# Residue replacements in a nanobody designed against a SaV-like protein

Target sequence (SaV-like): MKAMDLDFDMALAAARLMESEGGSFAGHIARAFYVADSTNRERLLTAFDDLFCKFYRQYRIDQLTKGESK

Starting nanobody (VHH, 125 residues): EVQLVESGGGLVQPGGSLRLSCAASGVKYRAEIVGWFRQAPGKGREFVATHLWSSSDERTNYADSVKGRFTISRDNAGNSVYLQMNSLRAEDTAVYYCLFDVGVSSTPPDYINYWGQGTQVTVSS

Predicted structure:
């Protein structure tokens, strides 16, 4: 999986966890993502691919463990 | 076509053990997240165990009710996942389902996951 494969809502879900669960660096990258235009969002996803993917995987696990219904 | 087939369920006495297996076919890529879920009669499907294995991360999670008794594992190729269930209790009676979460679709963007059809586990004296 690559971070560029995430749509905006999926990448935003990862960024929210980077801010709430990550260290200060991950939090700053998340805040940059919130205010970036489409070009700069792509730059961030490309440059920090592993970071966004890590937290997107955490987001998926959180969704699975909160009582899956369908 | 992707198919997940669970096996290893059955009838067992309290305190006994079972090992569930789930074999995936037709999956082009190794799923990074695999898991086991269960559904008792009249209840919703509940989380039992997940295993994340990626190039940069490896984590295992268990429901509190099964910690110390159940162990999730997967083979090296990642096409099979297992659940070792020890010290079984009546409360563990359910249909057990395996999950393969292979990631994100490209059109439309959405989660791509696959569920098995389930295997019955019955714990009764």
């Amino acid at each position: 999986m690559k971070a560029m494969d995430l749509d905006f809502d999926m990448a935003l879900a990862a960024a929210r966890l980077m801010e709430s669960e990550g260290g200060s660096f991950a939090g700053h990258i998340a805040r940059a993502f919130y205010v970036a235009d489409s070009t700069n969002r792509e730059r961030l996803l490309t440059a920090f691919d592993d970071l966004f993917c890590k937290f997107y995987r955490q987001y998926r696990i959180d969704q699975l463990t909160k009582g899956e219904s369908k | 076509e992707v198919q997940l087939v669970e096996s290893g369920g059955g009838l067992v006495q309290p305190g006994g053990s079972l090992r569930l297996s789930c074999a995936a076919s037709g999956v082009k890529y190794r799923a990074e997240i695999v898991g086991w879920f269960r559904q008792a009669p009249g209840k919703g499907r509940e989380f039992v165990a997940t295993h994340l294995w990626s190039s940069s991360d490896e984590r295992t999670n268990y429901a509190d009710s099964v910690k110390g008794r159940f162990t999730i594992s997967r083979d090296n190729a990642g096409n099979s996942v297992y659940l070792q269930m020890n010290s079984l209790r009546a409360e563990d009676t359910a249909v057990y389902y395996c999950l393969f979460d292979v990631g994100v679709s490209s059109t439309p963007p959405d989660y791509i996951n696959y569920w098995g059809q389930g295997t019955q586990v019955t714990v009764s004296s």

The site lay mainly on a helical stretch of the target, where Arg57 and Arg60 sat beside the hydrophobic Ile61 and Leu64, and extended to target Asp7 and Met10 near the N terminus. The nanobody engaged it with all three CDR loops and two framework residues, Phe37 on target Leu64 and Phe47 on target Thr65.

Numbering is sequential along each chain rather than by an antibody scheme, and residues belong to the nanobody unless assigned to the target. All structures and effects on binding described here came from a predictive model, not from laboratory measurement.

## Trial 1: L52N + S56D

In CDR2, Leu52 rested against target Arg57 and Ile61, while Ser56 grazed the same arginine. Replacing both was predicted to diminish binding, so the starting design was retained. No reliable pose emerged, although losing a hydrophobic partner for target Ile61 may have contributed.

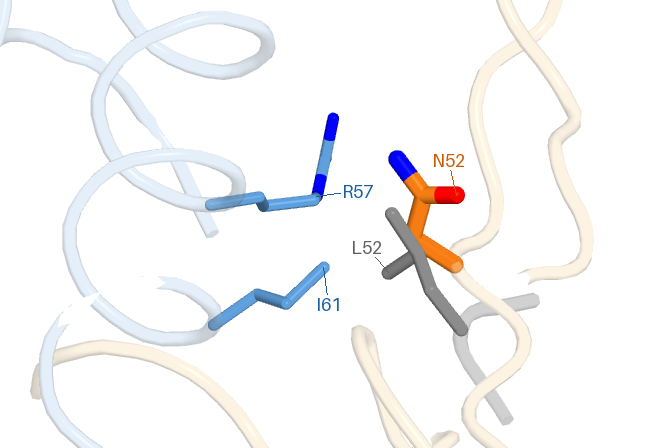
L52N beside target Arg57 and Ile61, with the old side chain in gray, the new one in orange and target residues in blue. In every panel, a dashed line is a polar contact in that particular model; the description keeps to bonds found in a majority of the models.

## Trial 2: T107R

Thr107 in CDR3 had no consistent contact with the target. Arginine here was predicted to boost binding greatly, and this variant became the best design so far. Arg107 lay against target Asp5 and formed a salt bridge with it, suggesting that a long, positive side chain supplied an anchor beyond threonine's reach. Elsewhere, Glu32 switched its salt bridge from target Arg57 to Arg60, Ile33 settled onto target Arg60 and Leu64, and Val104 left target Met10 and Tyr56.

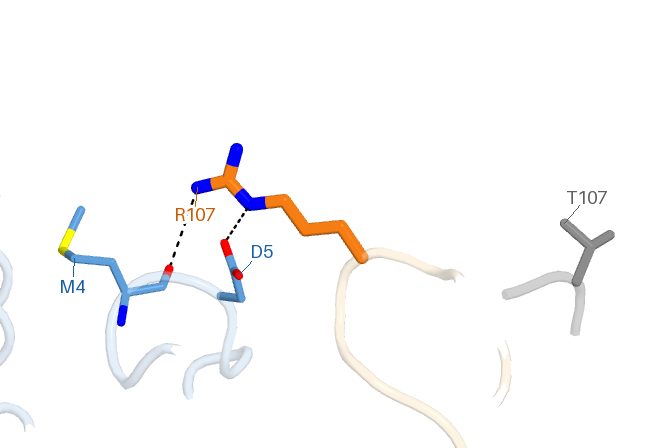
T107R near target Met4 and Asp5, with the old binder superimposed on the new pose.

## Trial 3: I33M + P109R

Ile33 in CDR1 touched target Arg60 and Leu64, and Pro109 in CDR3 touched target Met1, Asp5 and Leu6. The pair was predicted to diminish binding sharply and was discarded. The complex could not be modelled with confidence, leaving each replacement's part unclear.

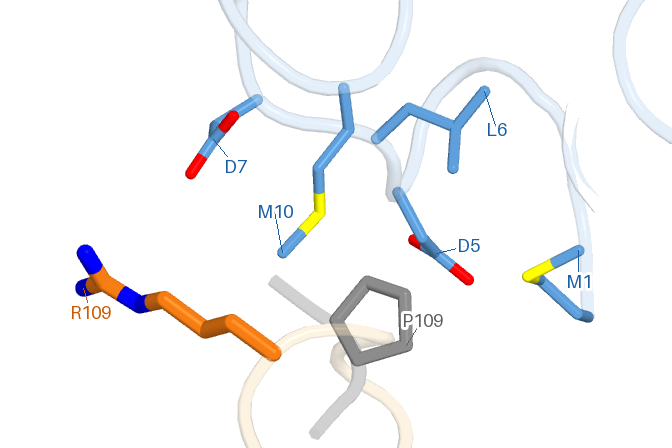
P109R with target Met1, Asp5, Leu6, Asp7 and Met10.

## Trial 4: P108V + P109A

Pro108 in CDR3 sat on target Asp7 and Met10, while Pro109 met target Met1, Asp5 and Leu6. Removing both prolines was predicted to diminish binding severely, so both stayed. Neither new residue held a stable contact, the pose shifted, and Glu32 returned from target Arg60 to Arg57. Proline restricts the backbone, and these two may have shaped the loop to fit the target's N-terminal region.

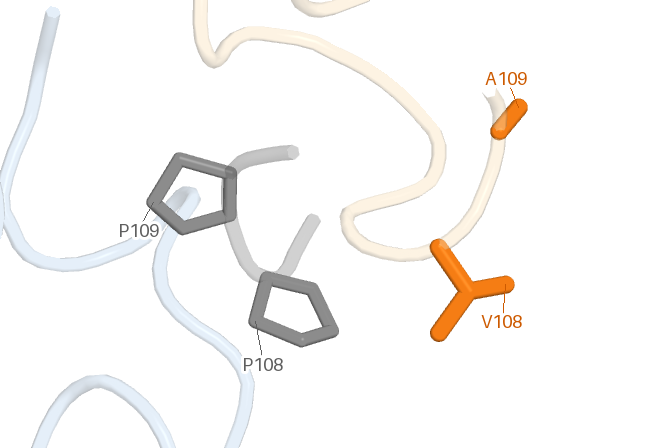
P108V + P109A, with the old binder superimposed on the new pose and no target residue near enough to draw.

## Trial 5: L52I

Leu52, lying on target Arg57 and Ile61, was exchanged for its isomer. This replacement was predicted to diminish binding greatly and was dropped. Ile52 touched the same two residues, but Ile33 lost its packing and Glu32 moved from target Arg60 to Arg57, while Tyr111 gained contact with target Tyr56. Branching nearer the backbone may have disturbed the surrounding fit.

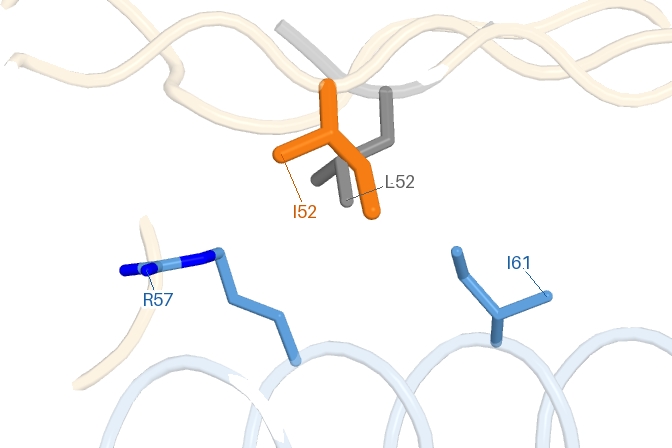
L52I with target Arg57 and Ile61.

## Trial 6: R59Q

Arg59 in CDR2 hydrogen-bonded to target Gln58 and the backbone of target Lys54, close to the like charge of target Arg57. Glutamine was predicted to diminish binding strongly, and arginine was kept. Gln59 still bonded to target Gln58 and touched target Ile61, but the backbone bond vanished, as did the packing of Asp57 on target Arg57. Arginine's reach apparently outweighed any charge repulsion.

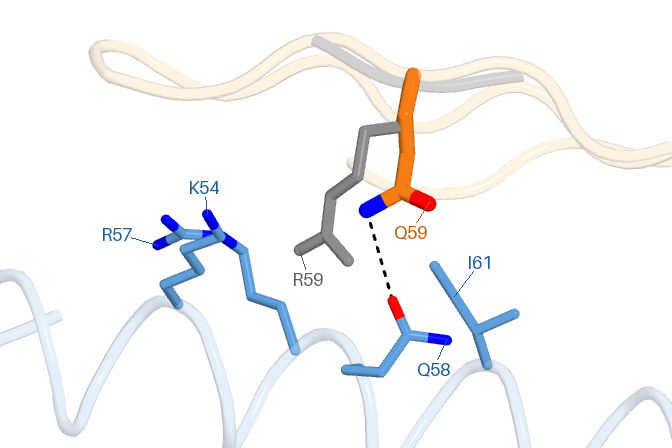
R59Q with target Lys54, Arg57, Gln58 and Ile61.

## Trial 7: E32A + Y111W

Both original residues held target Arg60: Glu32 in CDR1 by a salt bridge, and Tyr111 in CDR3 by packing and a hydrogen bond. Together the replacements were predicted to diminish binding severely and were rejected. No dependable pose was obtained, but removing both a carboxylate and a hydroxyl plausibly left that arginine short of partners.

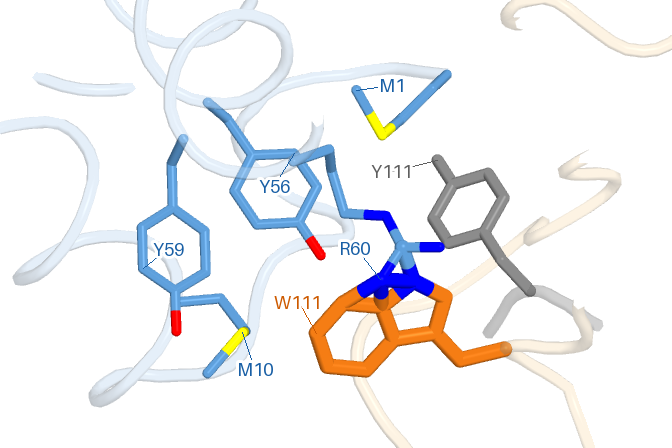
Y111W with target Met1, Met10, Tyr56, Tyr59 and Arg60.

## Trial 8: I33A + L99W

Ile33 and the CDR3 residue Leu99 shared target Leu64, with Ile33 also touching target Arg60. Shrinking one and enlarging the other was predicted to diminish binding greatly, and neither change was kept. The binding mode was uncertain; tryptophan may have been a poor fit for the space that alanine freed.

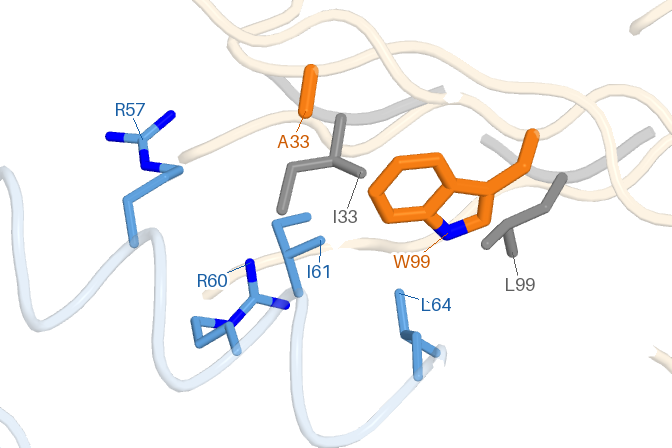
I33A + L99W with target Arg57, Arg60, Ile61 and Leu64.

## Trial 9: P108D

Pro108, in contact with target Asp7 and Met10, was now replaced alone. Aspartate was predicted to diminish binding sharply and was set aside. It found no lasting contact, the nanobody shifted, and Glu32 and Ile33 both lost target Arg60. Since the valine in trial 4 also detached, loss of the proline ring seemed a more general explanation than charge.

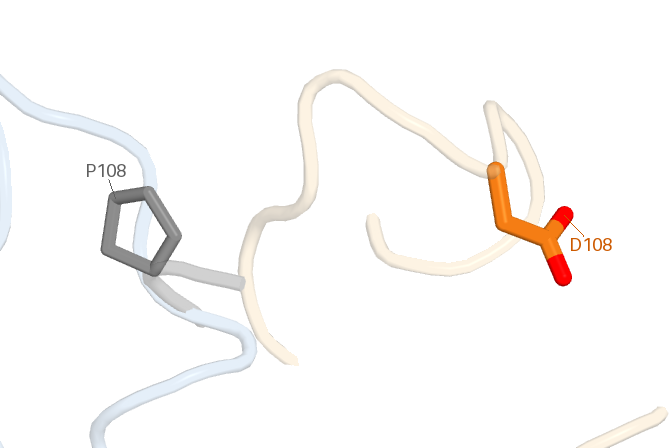
P108D, with the old binder overlaid on the new pose and no target residue close enough to show.

## Trial 10: G103Q + N113Q

In CDR3, Gly103 had no regular target contact and Asn113 only brushed target Leu64. The two glutamines were predicted to boost binding and joined T107R in the best design so far. Gln113 packed against target Leu64, Gln103 found no steady partner, and Pro108 lost target Asp7. The extra methylene at position 113 offered a likely explanation, although neither replacement was tested alone.

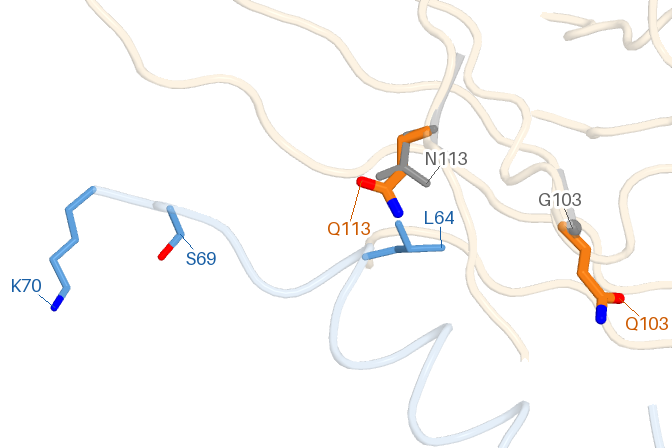
G103Q + N113Q with target Leu64, Ser69 and Lys70.

## Trial 11: L52D + R59Q

Leu52 covered target Arg57 and Ile61, while Arg59 bonded to target Lys54 and Gln58. This combination was predicted to diminish binding strongly and went no further. Asp52 formed a salt bridge with target Arg57, but Asp57 lost its own bridge to that residue. Position 52 also gave up target Ile61, and Gln59 merely skimmed target Lys54, so the new charge pair probably repaid little of what was lost.

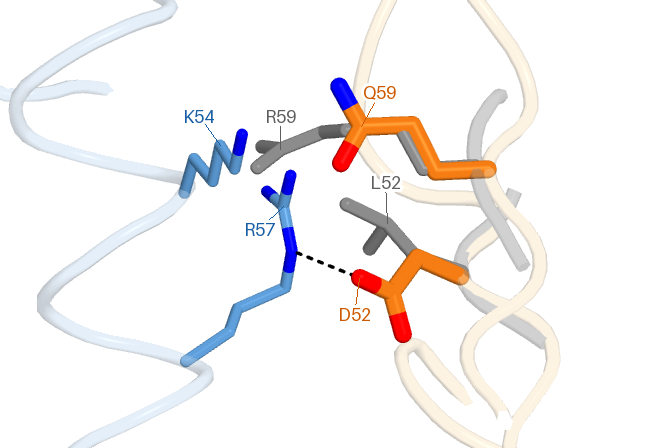
L52D + R59Q near target Lys54 and Arg57, with the old binder overlaid on the new pose.

## Trial 12: I33V + L52R

Ile33 now contacted target Arg60, Ile61 and Leu64, and Leu52 still met target Arg57 and Ile61. Valine and arginine at these positions were predicted to diminish binding greatly and were discarded. Without a trustworthy pose, repulsion between Arg52 and target Arg57 remained only a possible cause.

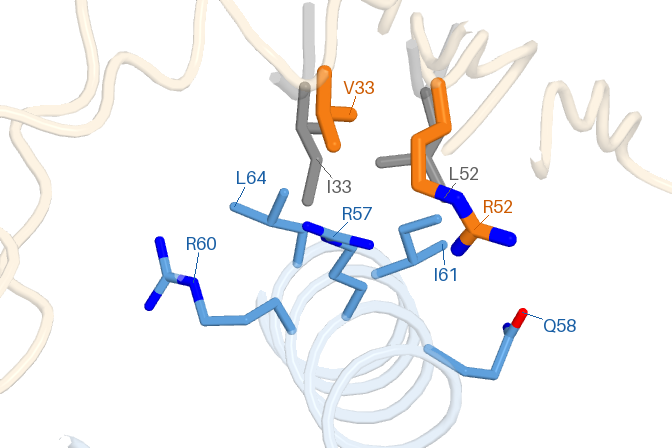
I33V + L52R with target Arg57, Gln58, Arg60, Ile61 and Leu64.

## Trial 13: L52W

A large aromatic ring took the place of Leu52 on target Arg57 and Ile61. It was predicted to diminish binding severely, so leucine remained. Trp52 kept both contacts and added target Lys54, yet the salt bridges of Glu32 and Asp57 disappeared, along with the bond from Arg59 to the target backbone. Its bulk probably displaced these polar interactions.

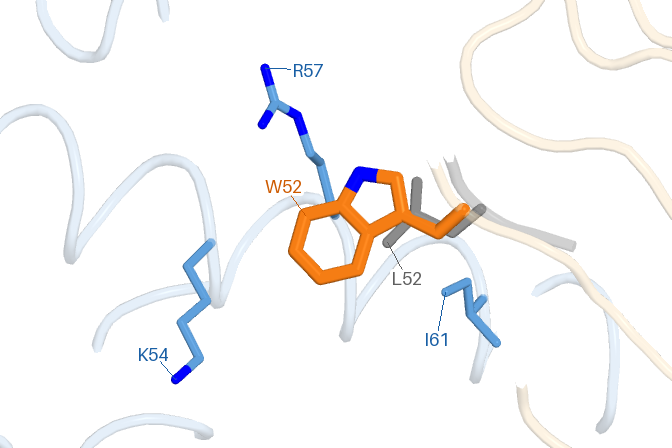
L52W with target Lys54, Arg57 and Ile61.

## Trial 14: T50S + R107H

Thr50 in CDR2 lightly touched target Ile61 and Thr65, and Arg107 formed the salt bridge with target Asp5. The double replacement was predicted to diminish binding sharply and was dropped. Ser50 grazed only target Ile61, while His107 packed against target Asp5 with a hydrogen bond in place of the bridge. Mostly neutral histidine was probably a weaker partner for the acid, though a cost from T50S could not be excluded.

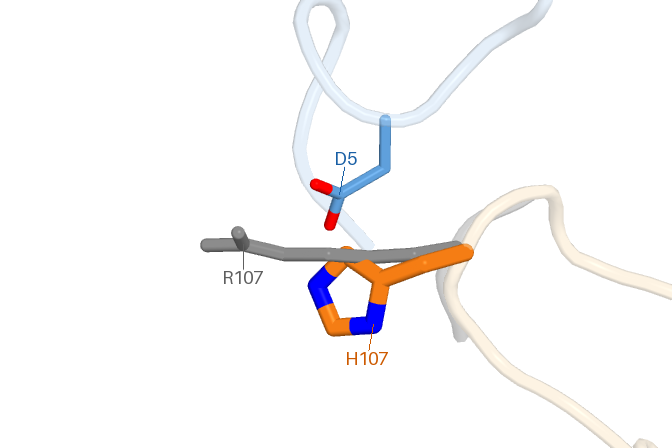
R107H with target Asp5.

## Trial 15: L52P + Y111S

Leu52 lay against target Arg57 and Ile61, and Tyr111 against target Arg60. Changing both was predicted to diminish binding greatly, leaving the best design so far unaltered. Pro52 lost steady contact, and Ser111 hydrogen-bonded to target Arg60 without packing on it. Glu58 gained a salt bridge to target Arg57, but Glu32 and Asp57 lost theirs and Arg59 lost its backbone bond. Reduced packing at either position may have loosened this network.

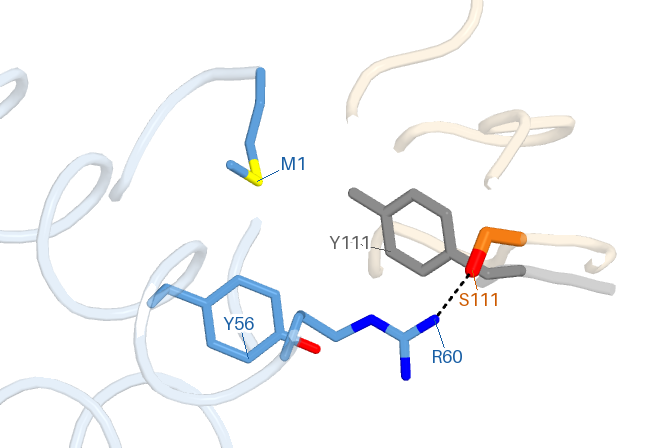
Y111S with target Met1, Tyr56 and Arg60.

## Trial 16: I33L + Y111G

Ile33 and Tyr111 both touched target Arg60, and Ile33 also reached target Ile61 and Leu64. The variant was predicted to diminish binding strongly and was rejected. Its pose was too uncertain to interpret, though removing the whole tyrosine side chain was a plausible cost.

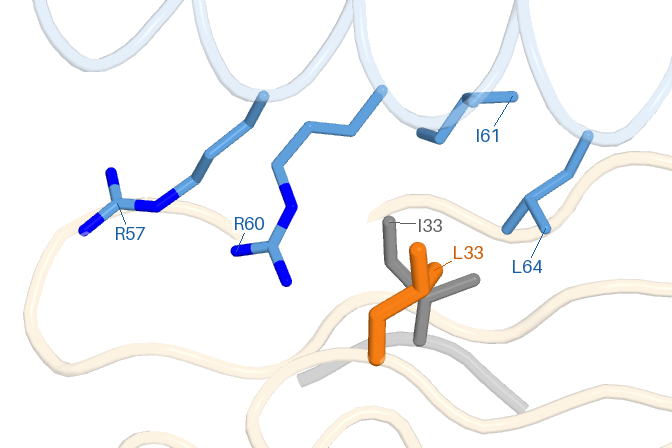
I33L with target Arg57, Arg60, Ile61 and Leu64.

## Trial 17: S106G + Y111I

Ser106 in CDR3 made marginal contact with target Asp5, while Tyr111 rested on target Arg60. These replacements were predicted to diminish binding and were not carried forward. Both new residues kept those contacts. Gln103 gained target Met1 and Pro108 regained target Asp7, but Gln113 lost target Leu64; this mixed picture did not clearly explain the result.

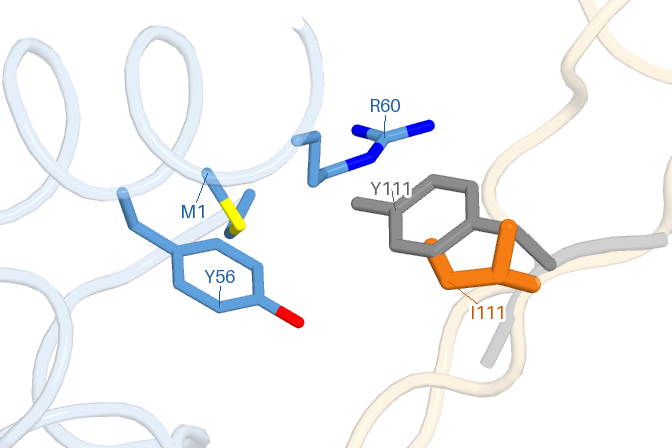
Y111I with target Met1, Tyr56 and Arg60.

## Trial 18: D101Q + D110R

In CDR3, Asp101 formed a salt bridge with target Arg60 and touched target Leu64, whereas Asp110 had no stable target partner. Replacing the two acids was predicted to boost binding, and both changes entered the best design so far. Gln101 hydrogen-bonded to target Arg60, and Tyr111 regained its bond to the same residue. Arg110 made no consistent contact, and Ile33 lost target Ile61 and Leu64. Rearranged bonding around target Arg60 or the loop's altered charge may have helped, but the replacements could not be credited separately.

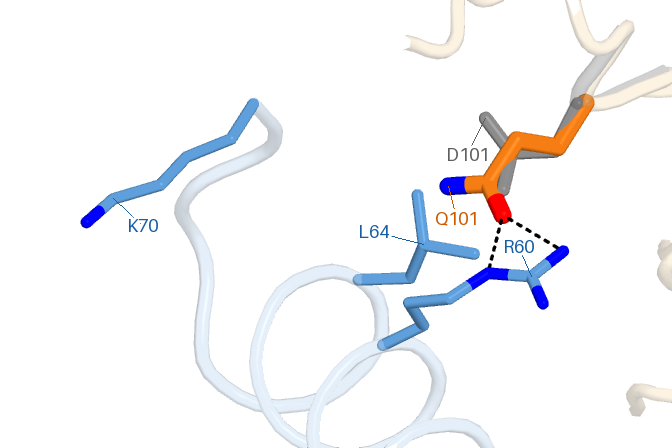
D101Q with target Arg60, Leu64 and Lys70.

## Trial 19: S54K + P108K

Ser54 in CDR2 touched target Arg57, and Pro108 touched target Met10. Lysines at both positions were predicted to diminish binding severely and were not kept. No reliable complex was found; added positive charge near target Arg57 and loss of proline's rigidity were both possible causes.

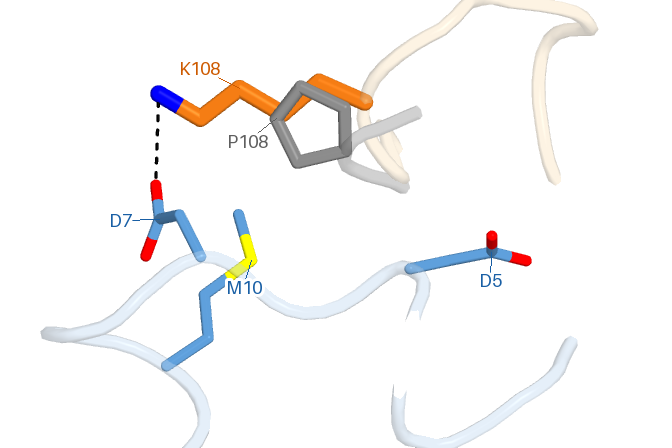
P108K with target Asp5, Asp7 and Met10.

## Final design

The best design overall came from trial 18 and carried D101Q + G103Q + T107R + D110R + N113Q. Together these replacements were predicted to boost binding greatly over the start, with a confidently modelled interface.

Final sequence: EVQLVESGGGLVQPGGSLRLSCAASGVKYRAEIVGWFRQAPGKGREFVATHLWSSSDERTNYADSVKGRFTISRDNAGNSVYLQMNSLRAEDTAVYYCLFQVQVSSRPPRYIQYWGQGTQVTVSS

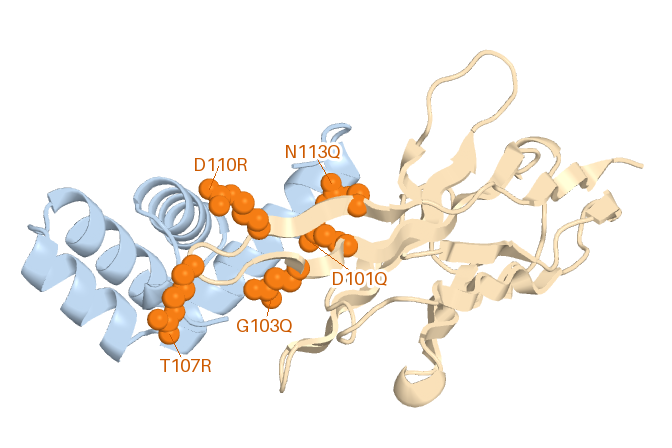
The final complex, with the target in pale blue, the nanobody in pale orange and side chains that differ from the start as orange spheres.

## What the target favored in a binder

At the target's N-terminal region, the predictions favored a long, positive side chain at position 107 to pair with target Asp5, the only gain traced to a single replacement. Next to it they favored the rigid rings of Pro108 and Pro109, which together covered target Met1, Asp5, Leu6 and Met10.

Along the helix, they favored closely fitted packing. Leucine at position 52 suited target Arg57 and Ile61, where both isoleucine and tryptophan fared much worse. Phe37, Leu99 and Gln113 gathered on target Leu64 and Phe47 met target Thr65, although the phenylalanines were never varied.

The target's arginines drew both polar partners and packing. Glu32, Ile33, Gln101 and Tyr111 surrounded target Arg60, and an acid at position 101 was dispensable, at least alongside D110R. Ser54 and the acidic Asp57 met target Arg57, while the long Arg59 reached target Gln58 and the backbone of target Lys54.

The predictions argued against removing the prolines, reshaping Leu52 or shortening Arg59. Changes to Ile33 or Tyr111 also fared poorly, though they were only tried in pairs. An added contact or salt bridge was generally not favored when it came at the expense of several existing interactions.